Replacements in a minibinder against a bacterial sugar-phosphatase

The target was a bacterial sugar-phosphatase, or possibly one domain of it: MSSPVTLTARALLLDMDGTLVDSTALVEEIWTMLAHRFGHDPADLLRRIHGVRAVDSIARFAPEGSDVPALLAELDRLELDGSPATVEIPGARDLVAALPAGSHALVTSAGRELARARLTGAGVRVPDLLVTAEDVANGKPHPDGYLLAASRLGVDPADAIVYEDAEAGIQAGLAAGMRVVVVGDHESETTAGLPRVRDHRGTTVEVHDGILTLTLPGA

The starting minibinder was: MLERILRELRAERRRSPSSRSSSSFFAAASGWLQMRAFAREDPDAAAAVEAALRERRRRGLGRPNVFDLDDFIEFAEQALREYRRR

Predicted complex (target, then binder):
Amino acid sequence: MSSPVTLTARALLLDMDGTLVDSTALVEEIWTMLAHRFGHDPADLLRRIHGVRAVDSIARFAPEGSDVPALLAELDRLELDGSPATVEIPGARDLVAALPAGSHALVTSAGRELARARLTGAGVRVPDLLVTAEDVANGKPHPDGYLLAASRLGVDPADAIVYEDAEAGIQAGLAAGMRVVVVGDHESETTAGLPRVRDHRGTTVEVHDGILTLTLPGA
Amino acid sequence: MLERILRELRAERRRSPSSRSSSSFFAAASGWLQMRAFAREDPDAAAAVEAALRERRRRGLGRPNVFDLDDFIEFAEQALREYRRR
Repeated sequence: MSSPVTLTARALLLDMDGTLVDSTALVEEIWTMLAHRFGHDPADLLRRIHGVRAVDSIARFAPEGSDVPALLAELDRLELDGSPATVEIPGARDLVAALPAGSHALVTSAGRELARARLTGAGVRVPDLLVTAEDVANGKPHPDGYLLAASRLGVDPADAIVYEDAEAGIQAGLAAGMRVVVVGDHESETTAGLPRVRDHRGTTVEVHDGILTLTLPGA
Repeated sequence: MLERILRELRAERRRSPSSRSSSSFFAAASGWLQMRAFAREDPDAAAAVEAALRERRRRGLGRPNVFDLDDFIEFAEQALREYRRR
């Protein structure tokens, strides 16, 4: 168990799925059904879709000749239909409620409507600034979303902290030149040496002159 | 809610060339996700879905099959019957 860690930043850039909301069971159920339909091994496909935009995953795994826009529309409907069952990553409601509007953003591979639906289902306040799948040409692991969020908040990458749970998003945050806090159990060479929390319980936020001071309880 | 879900499933089945078509799959998958969301909010719905699953196990059937809309409709009908008893 690591000691408490104190970090300062001008903004938090927050992933959604696996970071603020737990949609894992629903996402995995949907993509398991799609894996079977597409003729892929579900376990292999599930390892590759977390943190990635649905359009990118459909393009990668749908059979050649598939009507990608039609499949994406049907997938969007399925995900929206399941969104009321979304739950908070413990402590996420309190974390987001403690952050000033100008000091945080959501950066998600989900579409805008789905992002709002999942946050609402989980009881997490929807941030004023959302960077979603529709806003970027290149999804995670490319840094575009995190860079766009920092730019819109008027914050240098070095003054931002990314919260992420998945390899693609962690890589995106690091590629953006930002510090990254890992949420949950994901481990890889990429996560070595990064601060980590199991969830948001026990994280405290103090705000002074536009500077956030985060105290993390340790992993 | 279960009545509406079932009505929509039956409407799709009437439009579909087979219970295993692409449109049938998405209708069944959507119906399942909506039933689960409703069951999270409504304890009677949760109990009804669980009772329908138990009945399937008693009959030697597996979980409801979203790849066969006729099978899924039968499951949804059972869940609605169970819900109405509550």

The structures and binding effects described here, however plausible, were computed and not measured.

Mutant 1. The binder replacement p.Phe67Asn was predicted to bind far more tightly than the starting design. In a binder loop, Phe67 had rested against target Met33, whereas Asn67 hydrogen-bonded to target Arg37. That arginine also gained bonds to the backbone of binder Arg20 and Ser21 while losing one to Ser22, and binder Leu33 reached target Glu29. A small amide probably helped settle the arginine among several polar partners. This mutant became the parent sequence, the basis for further replacements and comparisons.

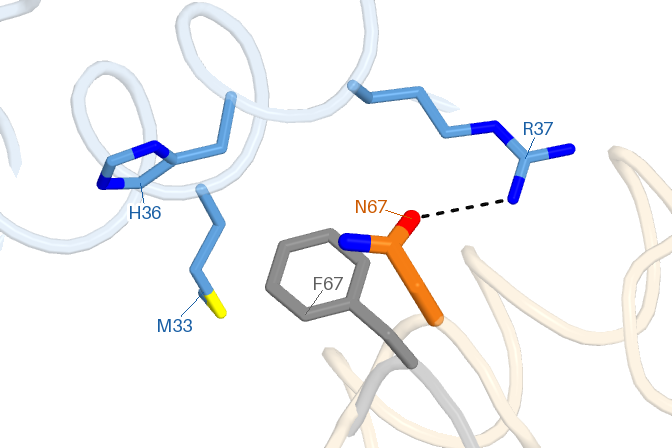
The site of p.Phe67Asn, with the old side chain in gray, the new one in orange, and target Met33, His36 and Arg37 in blue. Dashes in these pictures mark polar contacts in a single prediction; the text goes by what most predictions agree on, which may be fewer bonds.

Mutant 2. Together, p.Arg36Lys and p.Arg63Asp were predicted to be harmless, ranking about level with the parent sequence. In the binder's second helix, Lys36 preserved the salt bridge to target Glu29 and also lay against it, suggesting that either positive side chain could serve. Binder loop position 63 had no lasting target contact before or after. The pair was not kept.

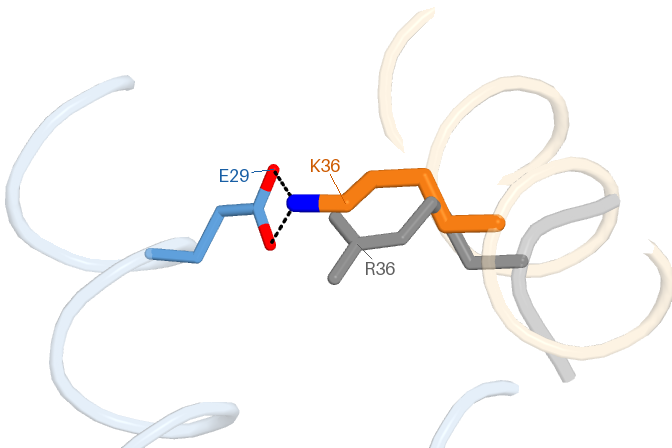
The replacement p.Arg36Lys beside target Glu29.

Mutant 3. With p.Phe25Gln, computed binding went down sharply. Phe25, in the binder's second helix, had covered target Met33, Leu34 and Arg37, and the glutamine mutant could not be placed reliably on the target. A polar amide was presumably a poor substitute for a broad ring on this largely nonpolar patch.

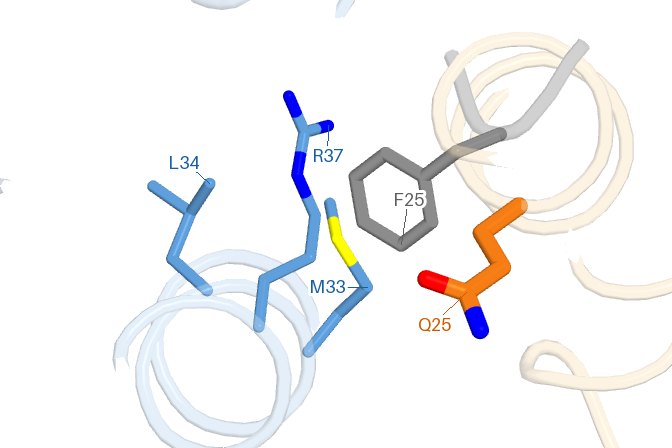
A view of p.Phe25Gln with target Met33, Leu34 and Arg37.

Mutant 4. The combination of p.Arg20Leu and p.Leu33Phe ranked far lower than the parent sequence. Binder loop residue 20 lost its backbone hydrogen bond to target Arg37 and only grazed it. In the second helix, Phe33 retained leucine's contacts with target Leu26, Glu29, Ile30 and Leu78, but exchanged Met33 for Asp81 and Gly82. Binder Ala29 also left target Met33, and binder Trp32 lost its hydrogen bond to target Glu29. The larger ring may have shifted the helix, although neither replacement was tested alone.

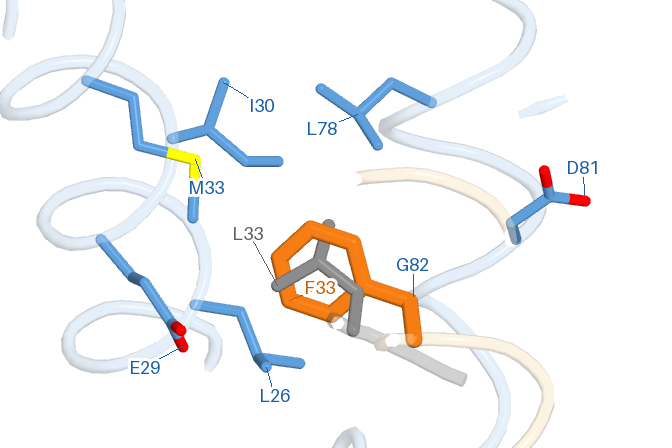
The replacement p.Leu33Phe among target Leu26, Glu29, Ile30, Met33, Leu78, Asp81 and Gly82.

Mutant 5. On its own, p.Leu33Asp was predicted to be severely damaging. Binder Leu33 had nestled among target Leu26, Glu29, Ile30, Met33 and Leu78, and no dependable binding arrangement emerged with aspartate. Burying a carboxylate among nonpolar side chains, next to a glutamate, would probably be costly.

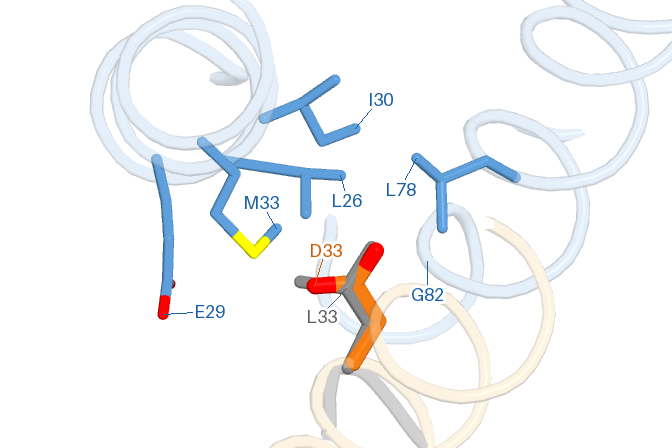
The p.Leu33Asp mutant laid onto the earlier design's pose, with target Leu26, Glu29, Ile30, Met33, Leu78 and Gly82.

Mutant 6. Pairing p.Arg36Lys with p.Arg40Ser was predicted to be advantageous. Both positions lay in the binder's second helix and kept their partners: residue 36 its salt bridge with target Glu29, and residue 40 its contact with target Ala85. Binder Leu33 no longer touched target Glu29. These contacts did not explain the gain, and neither replacement could be credited separately. Both entered the parent sequence.

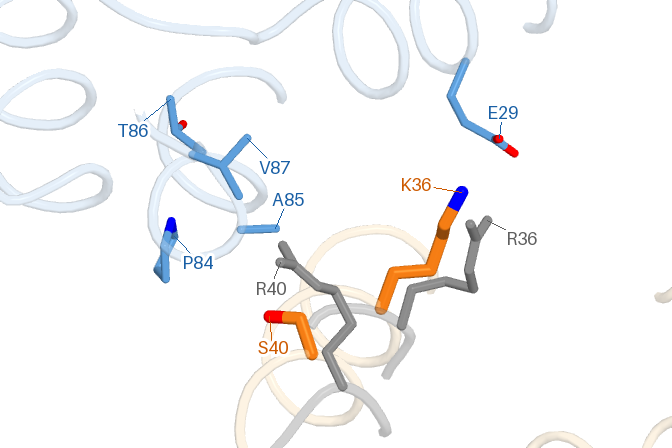
The replacements p.Arg40Ser and p.Arg36Lys with target Glu29, Pro84, Ala85, Thr86 and Val87.

Mutant 7. Computed binding stayed about the same after p.Ala37Gln. In the binder's second helix, Ala37 had touched target Pro84, and glutamine extended to Ala85 as well, hydrogen-bonding to its backbone. However, binder Gln34 lost target Asp81, binder Ser40 lost target Ala85, and binder Leu33 traded target Met33 for Leu26. The gains and losses may have cancelled out, and Ala37 was retained.

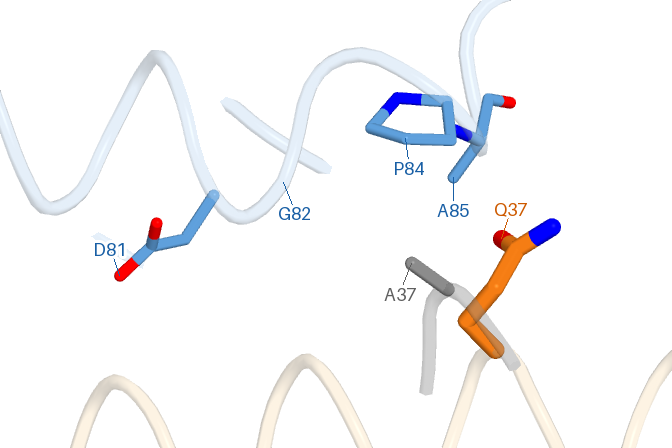
A view of p.Ala37Gln with target Asp81, Gly82, Pro84 and Ala85.

Mutant 8. A binder carrying p.Ser30Ala and p.Lys36Tyr was predicted to bind far more weakly. From the second helix, Ser30 had hydrogen-bonded to target Arg77 and Asp81, and Lys36 had paired with target Glu29. The mutant's position on the target was uncertain. Alanine lacks the hydroxyl and tyrosine the positive charge, so either loss, or both, could have been responsible.

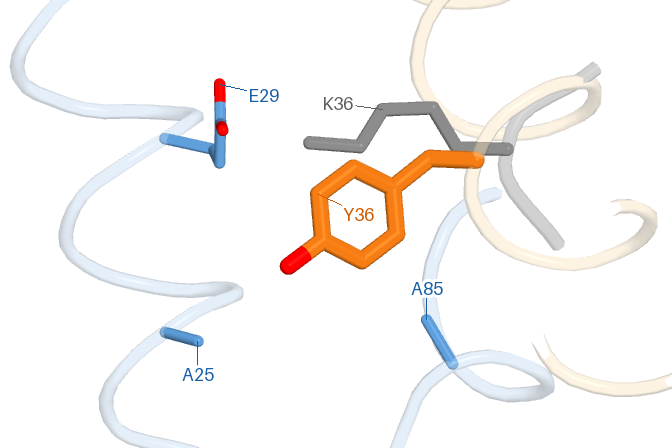
The replacement p.Lys36Tyr near target Ala25, Glu29 and Ala85.

Mutant 9. The replacement p.Glu41Phe was predicted to be tolerated, with essentially no change in rank. At this position in the binder's second helix, glutamate and phenylalanine both merely brushed target Pro84, while binder Lys36 settled closer against target Glu29. The ring apparently found little surface to cover, and it was not carried forward.

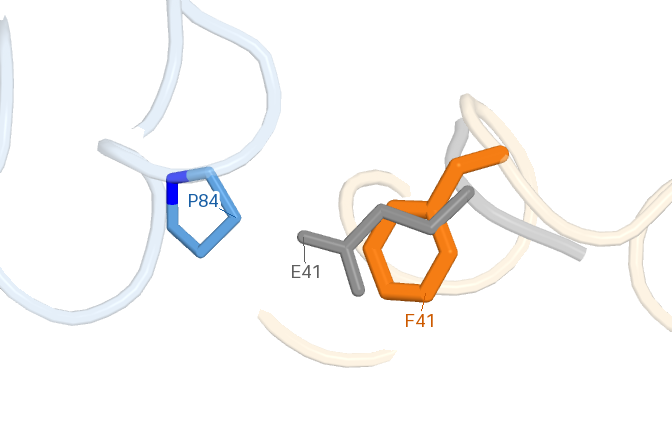
The site of p.Glu41Phe beside target Pro84.

Mutant 10. The p.Phe25Leu mutant ranked far lower than the parent sequence. The binder's ring had spanned target Met33, Leu34 and Arg37, and leucine gave no trustworthy model of the complex. Taken with the glutamine result, this suggested that nonpolar character was insufficient and that the size or flat shape of phenylalanine mattered.

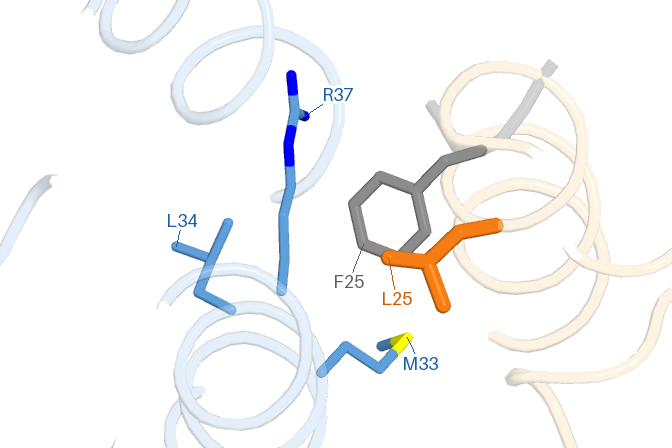
A close view of p.Phe25Leu with target Met33, Leu34 and Arg37.

Mutant 11. Introducing p.Ser22Trp was predicted to be harmful. Early in the binder's second helix, Ser22 had scarcely reached target Arg37, whereas tryptophan lay against target Arg37, Phe38 and Leu71. The added contacts did not explain the decline. Possibly the bulky ring was awkward beside an arginine already engaged by several binder groups.

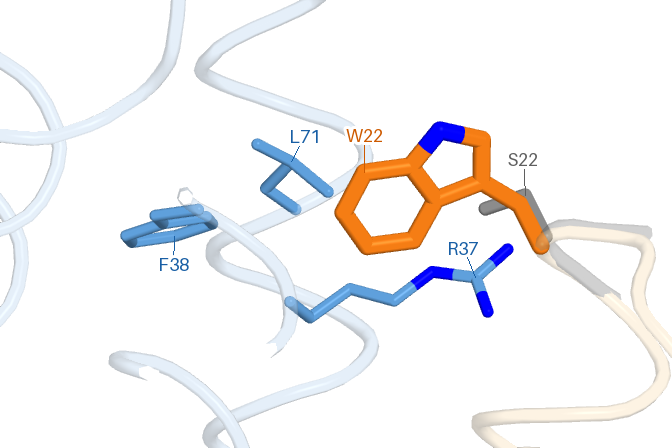
The replacement p.Ser22Trp with target Arg37, Phe38 and Leu71.

Mutant 12. Computed binding went down steeply with p.Leu33Tyr. Binder Leu33 had fitted between target Ile30, Met33, Leu78 and Asp81, and the tyrosine mutant had no convincing placement. Alongside the aspartate mutant and the double mutant containing phenylalanine, this pointed to a site suited to a medium-sized aliphatic side chain.

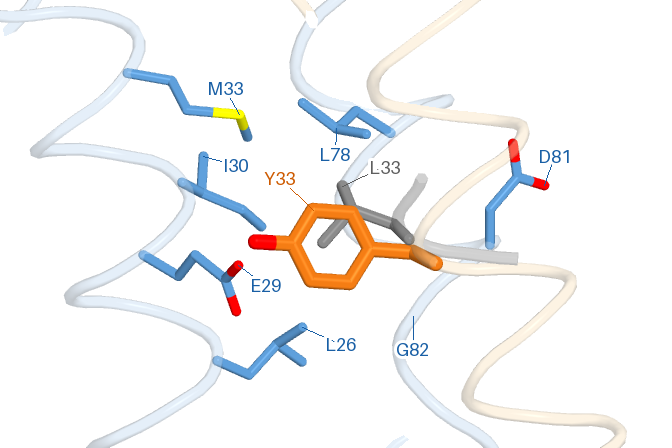
The replacement p.Leu33Tyr among target Leu26, Glu29, Ile30, Met33, Leu78, Asp81 and Gly82.

Mutant 13. With p.Arg63Glu, the binder was predicted to bind more weakly. Its loop residue Arg63 had made glancing contact with target Glu29, and glutamate had no persistent partner. Reversing the charge near an acidic residue may have removed a weak attraction. Aspartate here had been tolerated in mutant 2, but in the company of p.Arg36Lys, which could have masked a cost, so the explanation remained tentative.

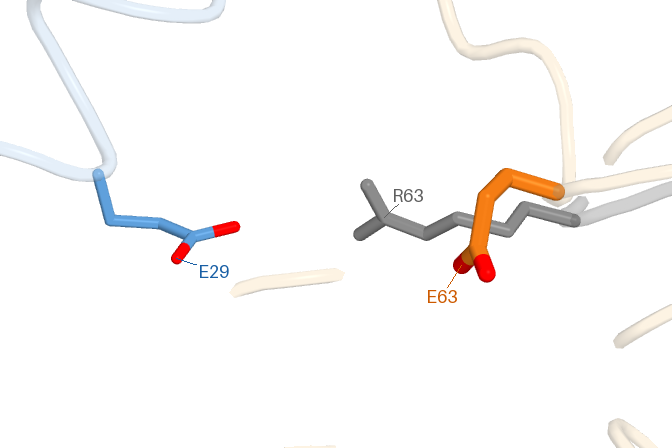
A view of p.Arg63Glu with target Glu29.

Mutant 14. The replacement p.Val66Tyr was predicted to be very harmful. Valine and tyrosine both leaned on target Met33 from a binder loop, so the contacts offered no explanation. The much larger side chain may have been difficult for the loop to accommodate next to Asn67.

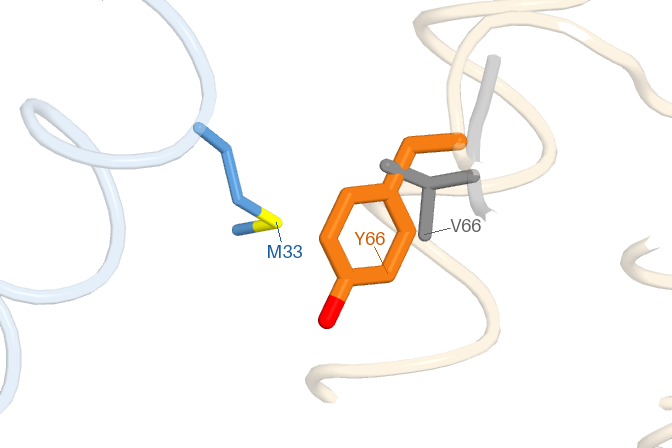
The site of p.Val66Tyr beside target Met33.

Mutant 15. Combining p.Phe26His and p.Arg63Tyr gave a mutant that ranked far lower. Phe26, in the binder's second helix, had sat against target Leu34, Leu71, Glu74 and Leu78, while binder loop residue Arg63 had only skimmed target Glu29. The new complex could not be modelled with confidence. Putting a polar ring among leucines seemed the likelier cause, but the two effects were not separated.

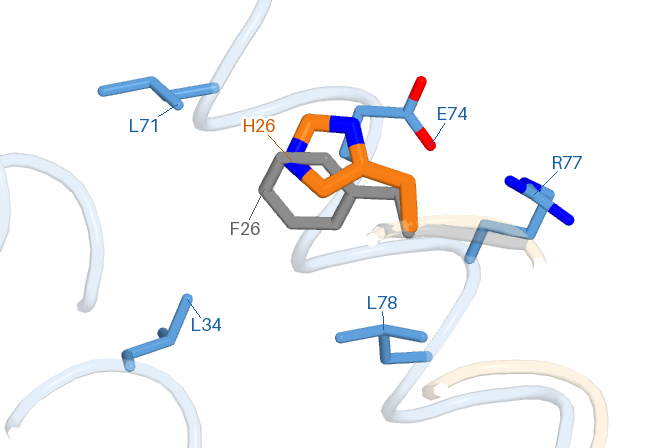
The p.Phe26His replacement, with the mutant laid onto the earlier design's pose, among target Leu34, Leu71, Glu74, Arg77 and Leu78.

Mutant 16. After p.Glu41Arg, computed binding went up. Binder Glu41 had hardly met target Pro84, but arginine reached from the second helix to hydrogen-bond with its backbone, and binder Lys36 added close contact with target Glu29. Phenylalanine at position 41 had produced the same Lys36 contact without benefit, so the gain more probably came from the long, positive hydrogen-bond donor. Arg41 joined the parent sequence.

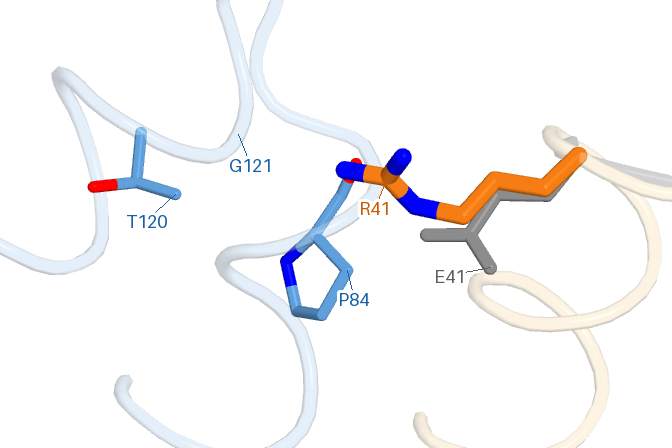
The replacement p.Glu41Arg with target Pro84, Thr120 and Gly121.

Mutant 17. The pair p.Arg20Gly and p.Ser40Arg was predicted to be damaging. In the binder loop, Gly20 kept the backbone hydrogen bond to target Arg37, and in the second helix Arg40 still touched target Ala85. Only the contact between binder Leu33 and target Asp81 disappeared. Glycine may have loosened the loop, or serine may have suited position 40 better, in keeping with mutant 6, but neither idea was tested alone.

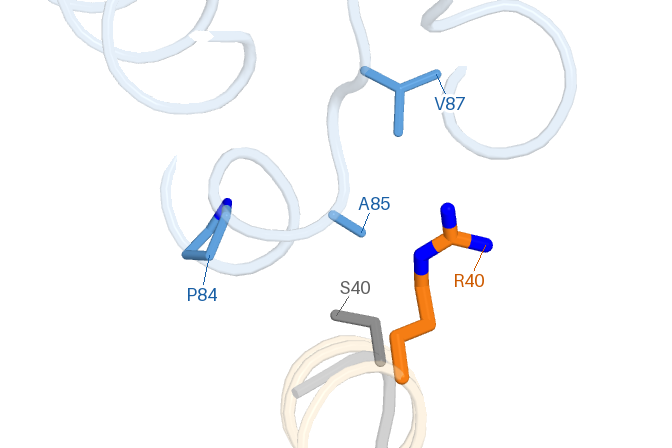
A view of p.Ser40Arg with target Pro84, Ala85 and Val87.

Mutant 18. The p.Phe26Asp mutant was predicted to bind far more weakly than the parent sequence. Binder residue 26 gave up target Leu34, Leu71 and Leu78, formed a salt bridge with target Arg37, and lay against the like-charged Glu74. Binder Arg20 and Asn67 lost their hydrogen bonds to target Arg37, and binder Lys36 lost its salt bridge to target Glu29. New hydrogen bonds joined binder Ser22 to target Arg37 and binder Arg41 to the backbone of target Gly121. Lost nonpolar burial, charge repulsion and the broken polar links probably outweighed these additions.

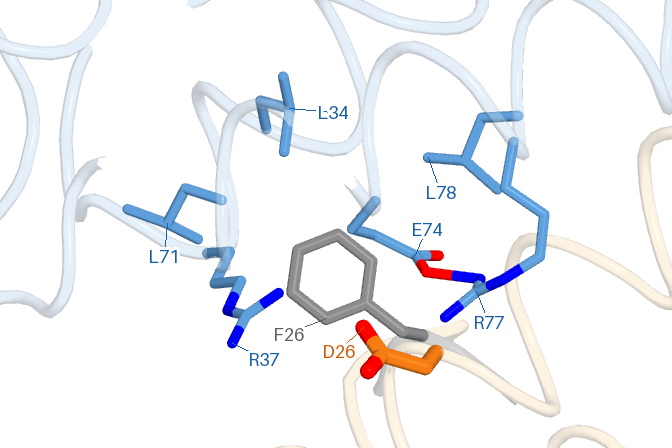
The replacement p.Phe26Asp among target Leu34, Arg37, Leu71, Glu74, Arg77 and Leu78.

The highest-ranking design was mutant 16, which carried p.Arg36Lys, p.Arg40Ser, p.Glu41Arg and p.Phe67Asn. Its interface was modelled with confidence, and it was predicted to bind far more tightly than the starting design.

Its sequence was: MLERILRELRAERRRSPSSRSSSSFFAAASGWLQMKAFASRDPDAAAAVEAALRERRRRGLGRPNVNDLDDFIEFAEQALREYRRR

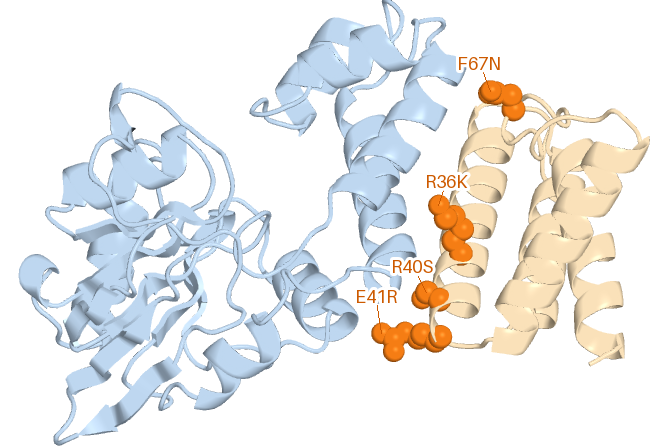
The whole final complex, with the target in pale blue, the binder in pale orange and the side chains that differ from the start as orange spheres.

Overall, the predictions favored a binder helix presenting a nonpolar face to target Ile30, Met33, Leu34, Leu71 and Leu78. That face was carried by phenylalanines at binder positions 25 and 26 and leucine at 33, accompanied by Ala29 and the compact loop residue Val66.

Around this core, they favored well-placed polar groups. Binder Asn67 and the backbone at positions 20 and 21 held target Arg37, a positive side chain at binder position 36 paired with target Glu29, and binder Arg41 reached the backbone of target Pro84. Binder Lys36 and Ser40 were favored as a pair. Binder Ser30 and Trp32 hydrogen-bonded to target Asp81 and Glu29 respectively, though their individual worth was not established.

The predictions argued against polar or smaller side chains at binder positions 25 and 26, an acid or an aromatic ring at 33, bulky rings at 22 and 66, and glutamate at 63. Extra contact alone did not raise computed binding, and the favored designs kept the nonpolar core while adjusting the polar groups at its edge.